The binder covered a mixed patch of helix, strand and loop on [Ribosomal protein bS18]-alanine N-acetyltransferase from Rhodobacterales, an enzyme that acetylates the N-terminal alanine of a ribosomal protein. Greasy and aromatic side chains shared this patch with acidic and basic ones, so a binder had to offer both nonpolar packing and well-placed charge. The binder was a minibinder of 91 residues, and its first, second and fifth helices, together with the loop at its C-terminus, made nearly all the contacts. The structures, and every effect on binding given here, came from a structure prediction model's scoring of the interface; nothing was measured in a laboratory.

Target sequence: MNTLPQPSEFAHIHALAFRESRPWEAAEFEALLQSPYVFWVGDSHGFALGRALAGESELLTIAVRPEFQQKGIGRRLMAAYHEKAAECEATQFFLEVSRDNKAAINLYKSCDYRTTTSRKGYYLRPDGQRVDALIMARDTT
Starting design: GYIIKMIILFILLLFNEEKREYVEFRFKQEKSNMSDEQQELFEEIMKVFEKYKNESDEEDILKEAIELVKDSGLSDEEIEKLIIRLILGQR

This is the structural model for those sequences.
């Protein structure tokens, strides 16, 4: 059964994976997916969303349904993401990730990303807490 | 084209005062990664909200903000980058 992904499906998977933060809304995914520079990889278990322009690609988000986590899906999504970004001629890769998202940070380190800087208190949680963002870039030589 | 929907979503988010203050906080952290034109556009949009905060309905403010974007001379990808940097939540 082949179905095209819908913005609401992206938002649902994202909300399940990011339970302690503001979930990204379906309207946000709808707007992003209309951009000629935005692309995605994945399926109903999980997805990654990227933006490639001028030789650079930013991973915007990656989310795996909780019941499918720790099964290697994140690494497969990152591999597919890098492959698709390379088709868009990206050679430089970066991302932004919450300091408290330890699973994602470990995944990115396993894909040769390293932290280059941080932004203090950059994310606001629904409970009013602020969380730092890490900027990570991939070593591509 | 595609950018109008993204602009409208961005402007509608700014009607909430708490979210507007949060976006302003992010802007201060992103300024060094923005062109002078992107910075000026954001600052002019925020002036519209300050100017009309108790006097205009949402459609008037939205219309004026959209005109500022159209008059900015920024490309669609520059506008998209500005909006993405300022509104996307925790990752």

In the starting design, the binder's helix 1 lay along the target helix that holds A27, E30, A31, L32 and Q34, touching it through Y2, K5, M6 and L9. Helix 2 faced the target's R119, Y122, Y123, L124 and R130, using Y22, F25, R26, Q29 and E30. On helix 5, E77 and E80 sat by the target's Y37 and R51, while R85 formed salt bridges with the acidic pair E58 and E96. The C-terminal loop added L88 against W24 and L32, Q90 beside S98 and D100, and R91 as a second partner for E58 and E96. This was the first working design, and each variant below was compared with the working design of its moment.

The variant R26E/N33A/L88F ranked far lower than the working design. R26, on helix 2, had lain against the target's Y122, and glutamate in its place kept no lasting contact. N33, in the loop after that helix, came only marginally near R119 as either asparagine or alanine. In the C-terminal loop, F88 still covered W24 and L32 and added E28, so it lost nothing visible. Elsewhere, the binder's Y22 gave up its hydrogen bond to the backbone of Y122. The loss of the R26 contact probably contributed, but the three substitutions were not separated. None was kept.

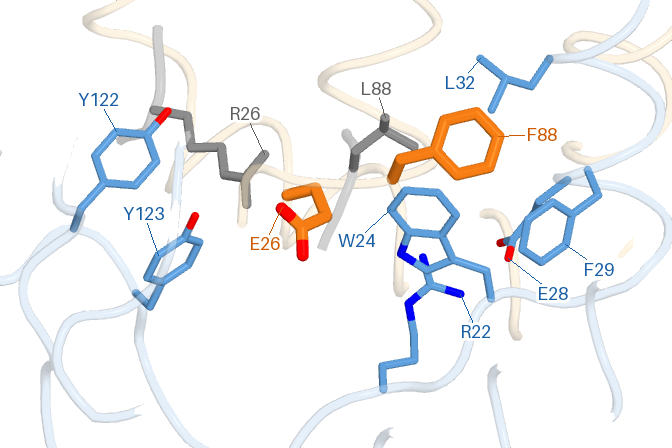
Close-up of R26E and L88F, with the old side chains in gray, the new ones in orange and the target's residues, including W24, E28, L32 and Y122, in blue. Here and below, any dashes link polar atoms that lie close in one sampled model; the text goes by what most predictions agree on, which may be fewer bonds.

E80D came next, a single substitution on helix 5, and it ranked higher. The glutamate had made a hydrogen bond to the target's S35 and a salt bridge with R51, and it also packed against R51. The aspartate kept both polar links and now packed against Y37 instead. Both residues carry the same negative charge, so the shorter side chain may simply have suited the space between S35, Y37 and R51 better. Contacts on helix 1 shifted as well, with K5 losing its salt bridge to the target's E30. D80 was carried forward into the working design.

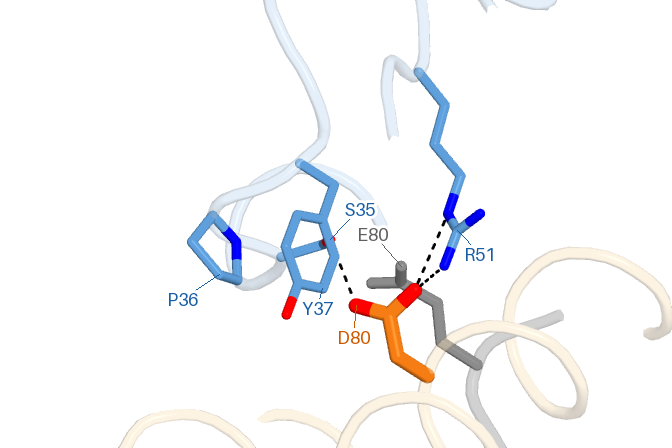
Close-up of E80D beside the target's S35, P36, Y37 and R51.

For E18Y/K19Y/G89L, computed binding went down sharply. E18 and K19 are neighbors on helix 2, and both had been making salt bridges: E18 with the target's R22, K19 with its E25 and E28. As tyrosines, the first came only loosely near L124 and the second held no lasting contact. G89, in the C-terminal loop, had made little contact, while L89 packed on R22. A likely reason for the drop is that uncharged rings could not replace the paired charges, though the leucine's share is unknown. The working design kept E18, K19 and G89.

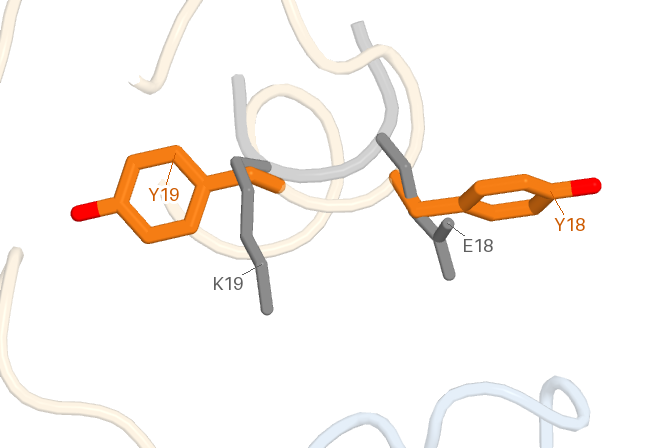
Close-up of E18Y and K19Y, with the old binder laid onto the new pose and no target residue near enough to be drawn.

K19R, tested alone, ranked lower, by a plain but not extreme margin. Lysine 19 had bridged two acids on the target, E25 and E28. Arginine kept the salt bridge with E28, lost the one with E25, and came close to the target's R22, which carries the same positive charge. That repulsion, together with the missing partner, probably accounts for the drop. Keeping the charge was evidently not enough, and the lysine stayed.

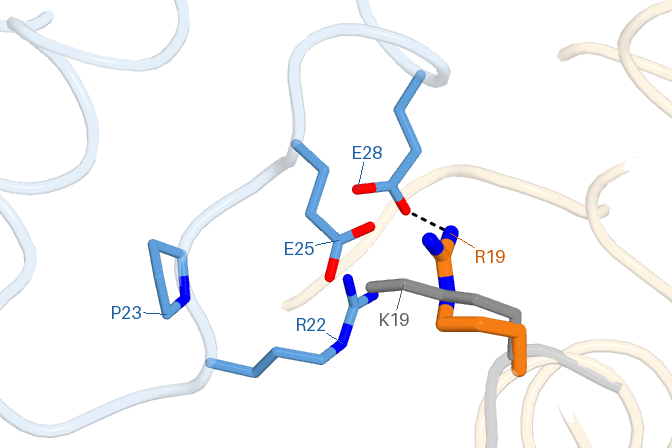
Close-up of K19R near the target's R22, P23, E25 and E28.

With L13I/F25H/E30N, the predicted effect was positive. On helix 1, isoleucine packed on the target's A27 and E28 just as leucine had. On helix 2, F25 had lain against Y122, Y123, L124 and R130; histidine gave up much of that packing but formed hydrogen bonds to the backbone of G121 and Y122 and to R130. E30 had paired with R119 while sitting uncomfortably near the like-charged E96. Asparagine lost the salt bridge, removed the clash of charge and kept its hydrogen bond to Y122. New polar contacts and less repulsion may both have helped, but nothing here divides the credit. All three substitutions joined the working design.

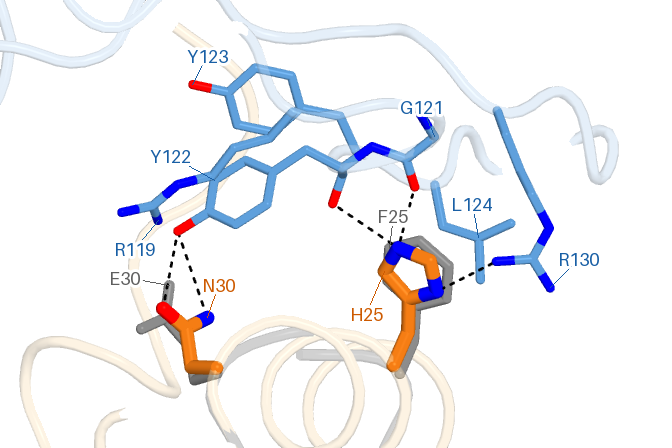
Close-up of F25H and E30N facing the target's R119, G121, Y122, Y123, L124 and R130.

The variant K5S/L9D/R26K ranked far lower, and the model no longer placed it reliably on the target, so its new contacts cannot be read. Before the change, K5 packed on the target's Q34, L9 sat against E30, A31 and Q34, and R26 both packed on Y122 and hydrogen-bonded to it. L9D put a negative charge where a greasy side chain had been, close to the target's own E30, which is a plausible source of trouble. The separate effects of the serine and the lysine remain unknown, and none of the three was adopted.

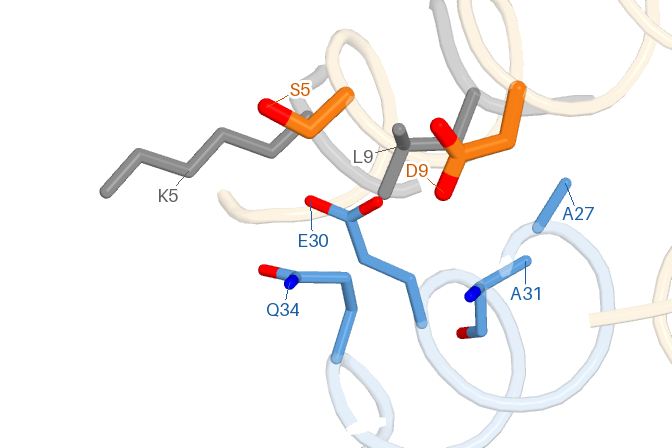
Close-up of K5S and L9D, with the variant laid onto the earlier design's pose, near the target's A27, E30, A31 and Q34.

Y22L/N33D/R91Q also brought a strongly negative predicted effect, again without a dependable pose. R91, in the C-terminal loop, had been the busiest of the three residues: it formed salt bridges with the target's E58 and E96, made hydrogen bonds to the backbone of L59 and L60, and packed on W24, L60, E96 and Y123. Glutamine is neutral and cannot form those salt bridges, which probably mattered. Y22 had packed on the target's R22, and N33 had been only marginally close to R119. The working design was left unchanged.

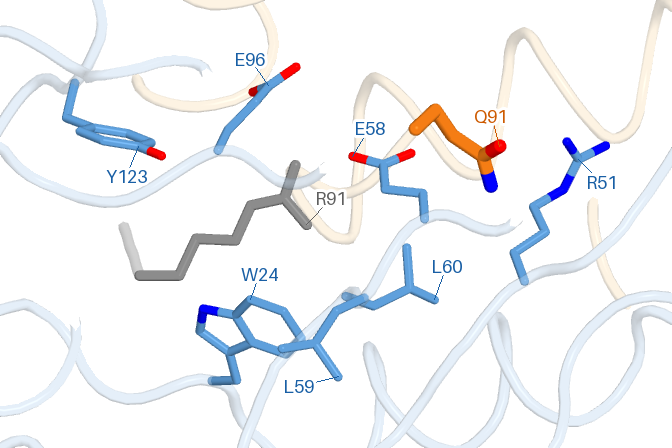
Close-up of R91Q, with the variant laid onto the earlier design's pose, near the target's W24, E58, L59, L60, E96 and Y123.

K19F/H25F/Q29F placed three phenylalanines along helix 2, and computed binding fell steeply. F19 packed on the target's R22 but gave up the salt bridges with E25 and E28. F25 packed on Y122, while the hydrogen bonds that H25 had made to G121, Y122 and R130 disappeared. At position 29, glutamine and phenylalanine both lay on Y122. Rings that can neither pair charges nor hydrogen-bond through their side chains were probably a poor exchange at the first two positions. All three original residues were retained.

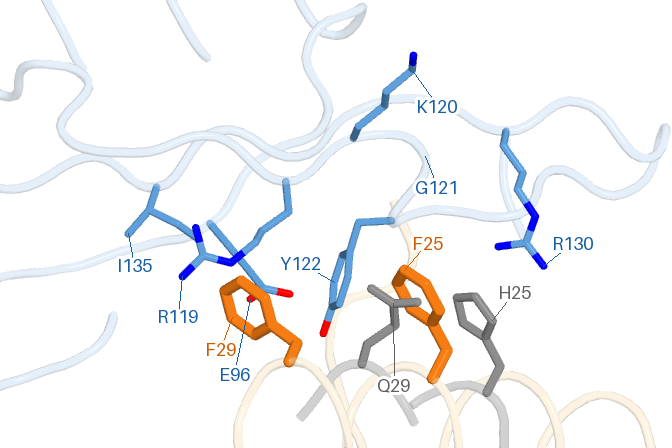
Close-up of H25F and Q29F near the target's E96, R119, K120, G121, Y122 and R130.

I61L/I84T/Q90S ranked far lower too. I61, on helix 4, had no lasting contact with the target before or after. I84, on helix 5, had packed on L32 and R51; threonine kept only a hydrogen bond to R51. Q90, in the C-terminal loop, had reached S21, S98, Y123 and R125, and its backbone had hydrogen-bonded to W24. Serine held on to Y123 alone. The shorter side chain at 90 and the less greasy one at 84 are both reasonable suspects, and the variant does not separate them. Nothing was carried forward.

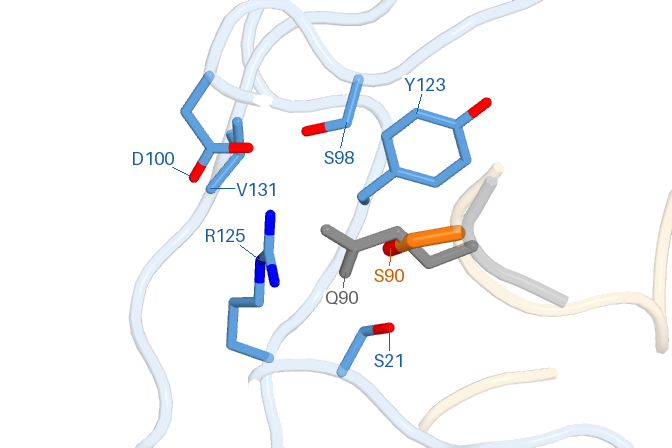
Close-up of Q90S near the target's S21, S98, D100, Y123, R125 and V131.

For D80I/L88Q/R91A, the predicted effect was strongly negative, and no trustworthy placement emerged. D80 had held S35 and R51 through polar contacts, L88 had packed on W24, L32 and L60, and R91 had paired with E58 and E96. Isoleucine and alanine bring no charge, and glutamine is more polar than the leucine it replaced. Each change therefore ran against the chemistry of its site, although their individual costs are unknown. The working design stood.

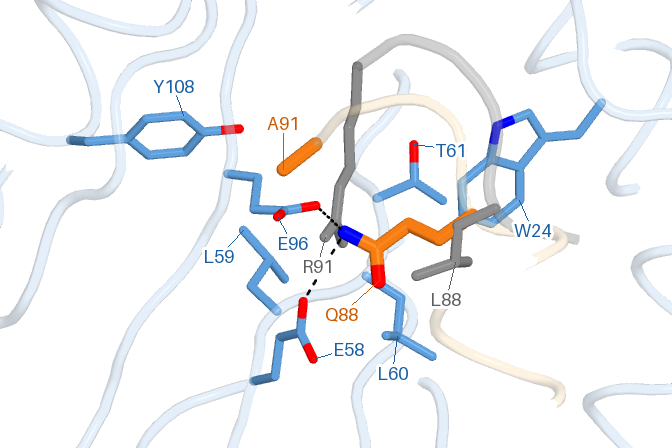
Close-up of L88Q and R91A near the target's W24, E58, L59, L60, E96 and Y108.

K19H, a lone substitution on helix 2, ranked far lower. Histidine kept a hydrogen bond to the target's E25 but made no salt bridge with E25 or E28. Histidine carries a positive charge less readily than lysine, which probably weakened its hold on the two acids. Farther away, Q90 lost its contacts with S98, and R91 lost its hydrogen bond to the backbone of L59. Lysine remained at 19.

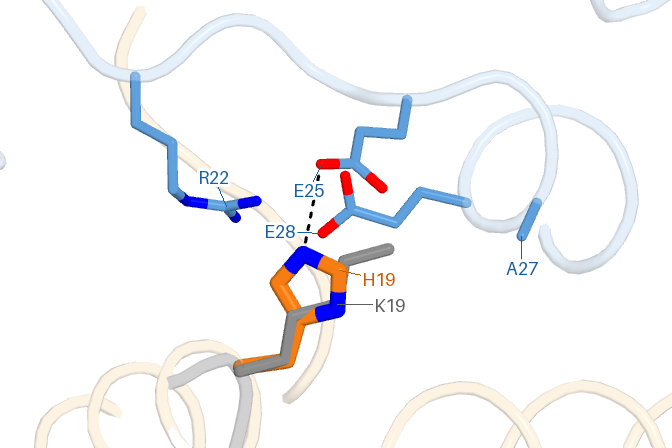
Close-up of K19H near the target's R22, E25, A27 and E28.

With L9T/I84V/Q90S, computed binding went down by a large margin. T9, on helix 1, still packed on the target's E30 and A31 but no longer touched Q34. V84 kept L32 and R51 and even added L60. S90 kept Y123 and a hydrogen bond to R125, yet lost S21, S98 and the backbone link to W24. In the same loop, R91 lost its salt bridge with E96. The reduced reach at position 90 fits the result, but the threonine may have contributed as well. The working design kept L9, I84 and Q90.

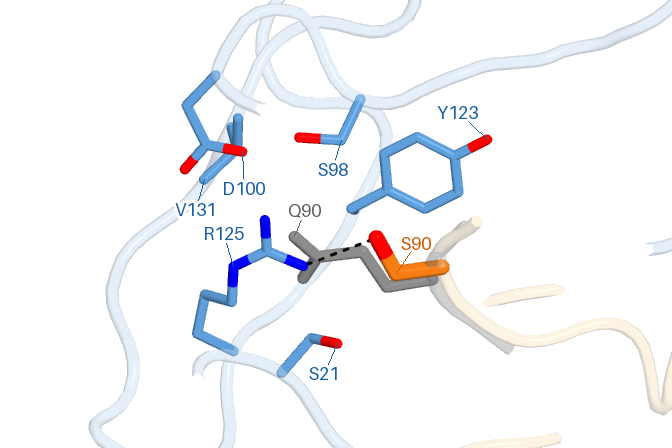
Close-up of Q90S, here made alongside L9T and I84V, near the target's S21, S98, D100, Y123, R125 and V131.

K5E, on helix 1, ranked far lower by itself. Both lysine and glutamate packed on the target's Q34, so the direct contact hardly explains the size of the drop. The reversal of charge may: K5 had paired with the target's E30 in the starting design, and an acid in that neighborhood would be expected to be repelled. Nearby, M6 and L9 also exchanged some of their partners. The lysine was kept.

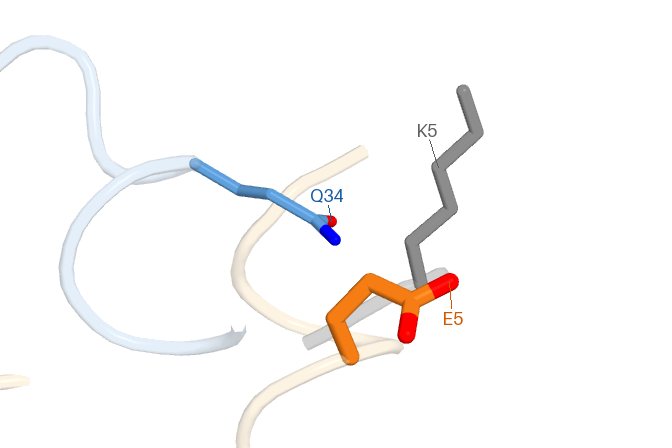
Close-up of K5E beside the target's Q34.

E77V, a single substitution on helix 5, had a strongly negative predicted effect. E77 had packed on the target's L53, and valine did the same while adding Y37. The local contacts therefore do not explain the outcome. Some losses appeared elsewhere: D80 no longer packed on Y37, K19 lost its salt bridge with E28, and I13 lost A27. Whether these were cause or consequence cannot be told. E77 stayed.

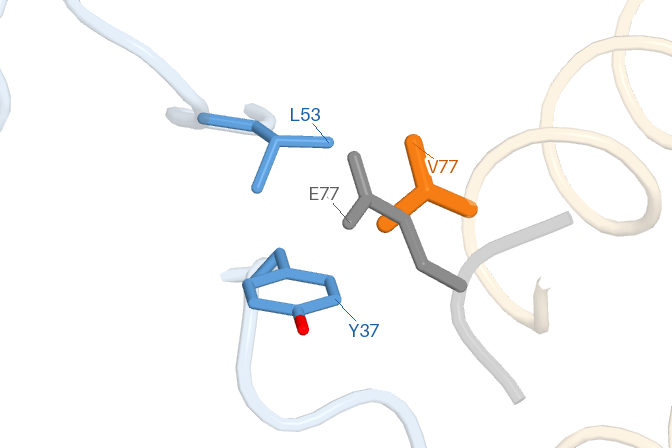
Close-up of E77V near the target's Y37 and L53.

Y2L/L9F/Y22K sent computed binding down sharply and left the binder without a believable position on the target. Y2 had packed on S35 and P36, L9 on E30, A31 and Q34, and Y22 on the target's R22. Y22K set a positive charge where the binder had faced that arginine, so repulsion is one plausible factor. The greasy replacements at 2 and 9 are harder to judge, because no contacts could be read. None of the three was adopted.

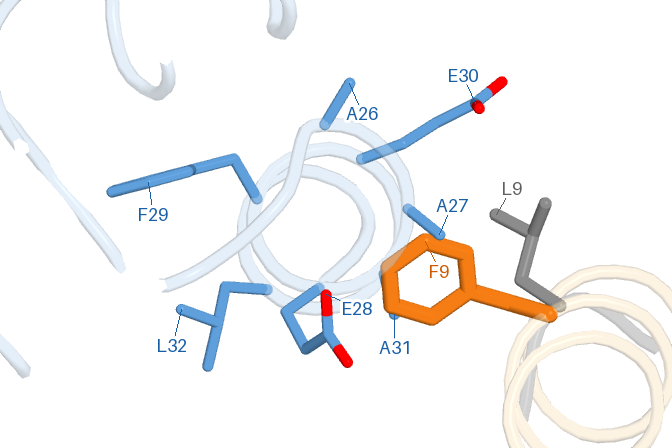
Close-up of L9F, with the variant laid onto the earlier design's pose, near the target's A27, E28, E30, A31 and L32.

I13M, on helix 1, ranked far lower as a lone substitution. Isoleucine had packed on the target's A27 and E28, whereas methionine made only loose approaches to R22 and E28. Both are nonpolar, so the difference probably lies in shape and fit. H25 also lost its hydrogen bond to R130. Isoleucine was retained.

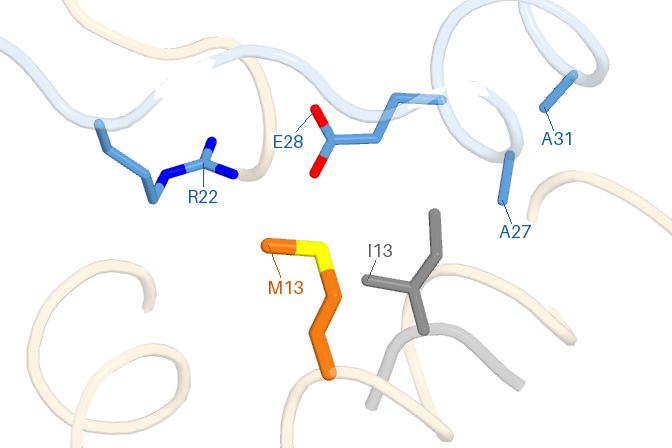
Close-up of I13M near the target's R22, A27, E28 and A31.

The best design overall was therefore the starting one with L13I/F25H/E30N/E80D, which was predicted to rank far higher than the start.

Final design: GYIIKMIILFILILFNEEKREYVEHRFKQNKSNMSDEQQELFEEIMKVFEKYKNESDEEDILKEAIELVKDSGLSDEEIDKLIIRLILGQR

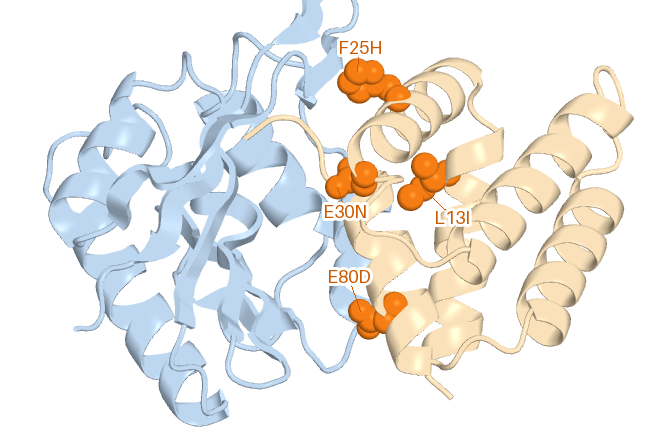
The whole final complex, with the target in pale blue, the binder in pale orange and the side chains that differ from the start shown as orange spheres.

The predictions favor a binder that matches this target's charges closely and fills its greasy spots with nonpolar side chains of the right shape. Position 19 is the clearest case. It wants lysine, set between the target's E25 and E28: arginine alone ranked lower, histidine alone far lower, and neither aromatic replacement appeared in a successful variant. Position 80 wants a short acid facing S35 and R51, since aspartate outranked glutamate by itself. Position 5 should not be made acidic, and position 77 is best left as glutamate, although its contacts do not show why. On helix 1, isoleucine at 13 suits A27 and E28 better than methionine does; its advantage over leucine was never isolated.

Other lessons rest on combined substitutions and are less certain. R91 probably needs its positive charge for E58 and E96, and Q90 its length to reach S98, because every variant that changed either one ranked far lower. Nonpolar side chains look suitable at 9 and 88, by A31 and by W24 and L32, but phenylalanine at either position came only in variants that failed to improve the ranking, so size may matter too. Histidine at 25 and asparagine at 30 offer polar contacts around G121, Y122 and R130, and they arrived together, so their separate worth is open. What to avoid, on this evidence, is removing or reversing a charge that faces an opposite one, placing like charges together, and assuming that an extra greasy contact will make up for a lost polar one.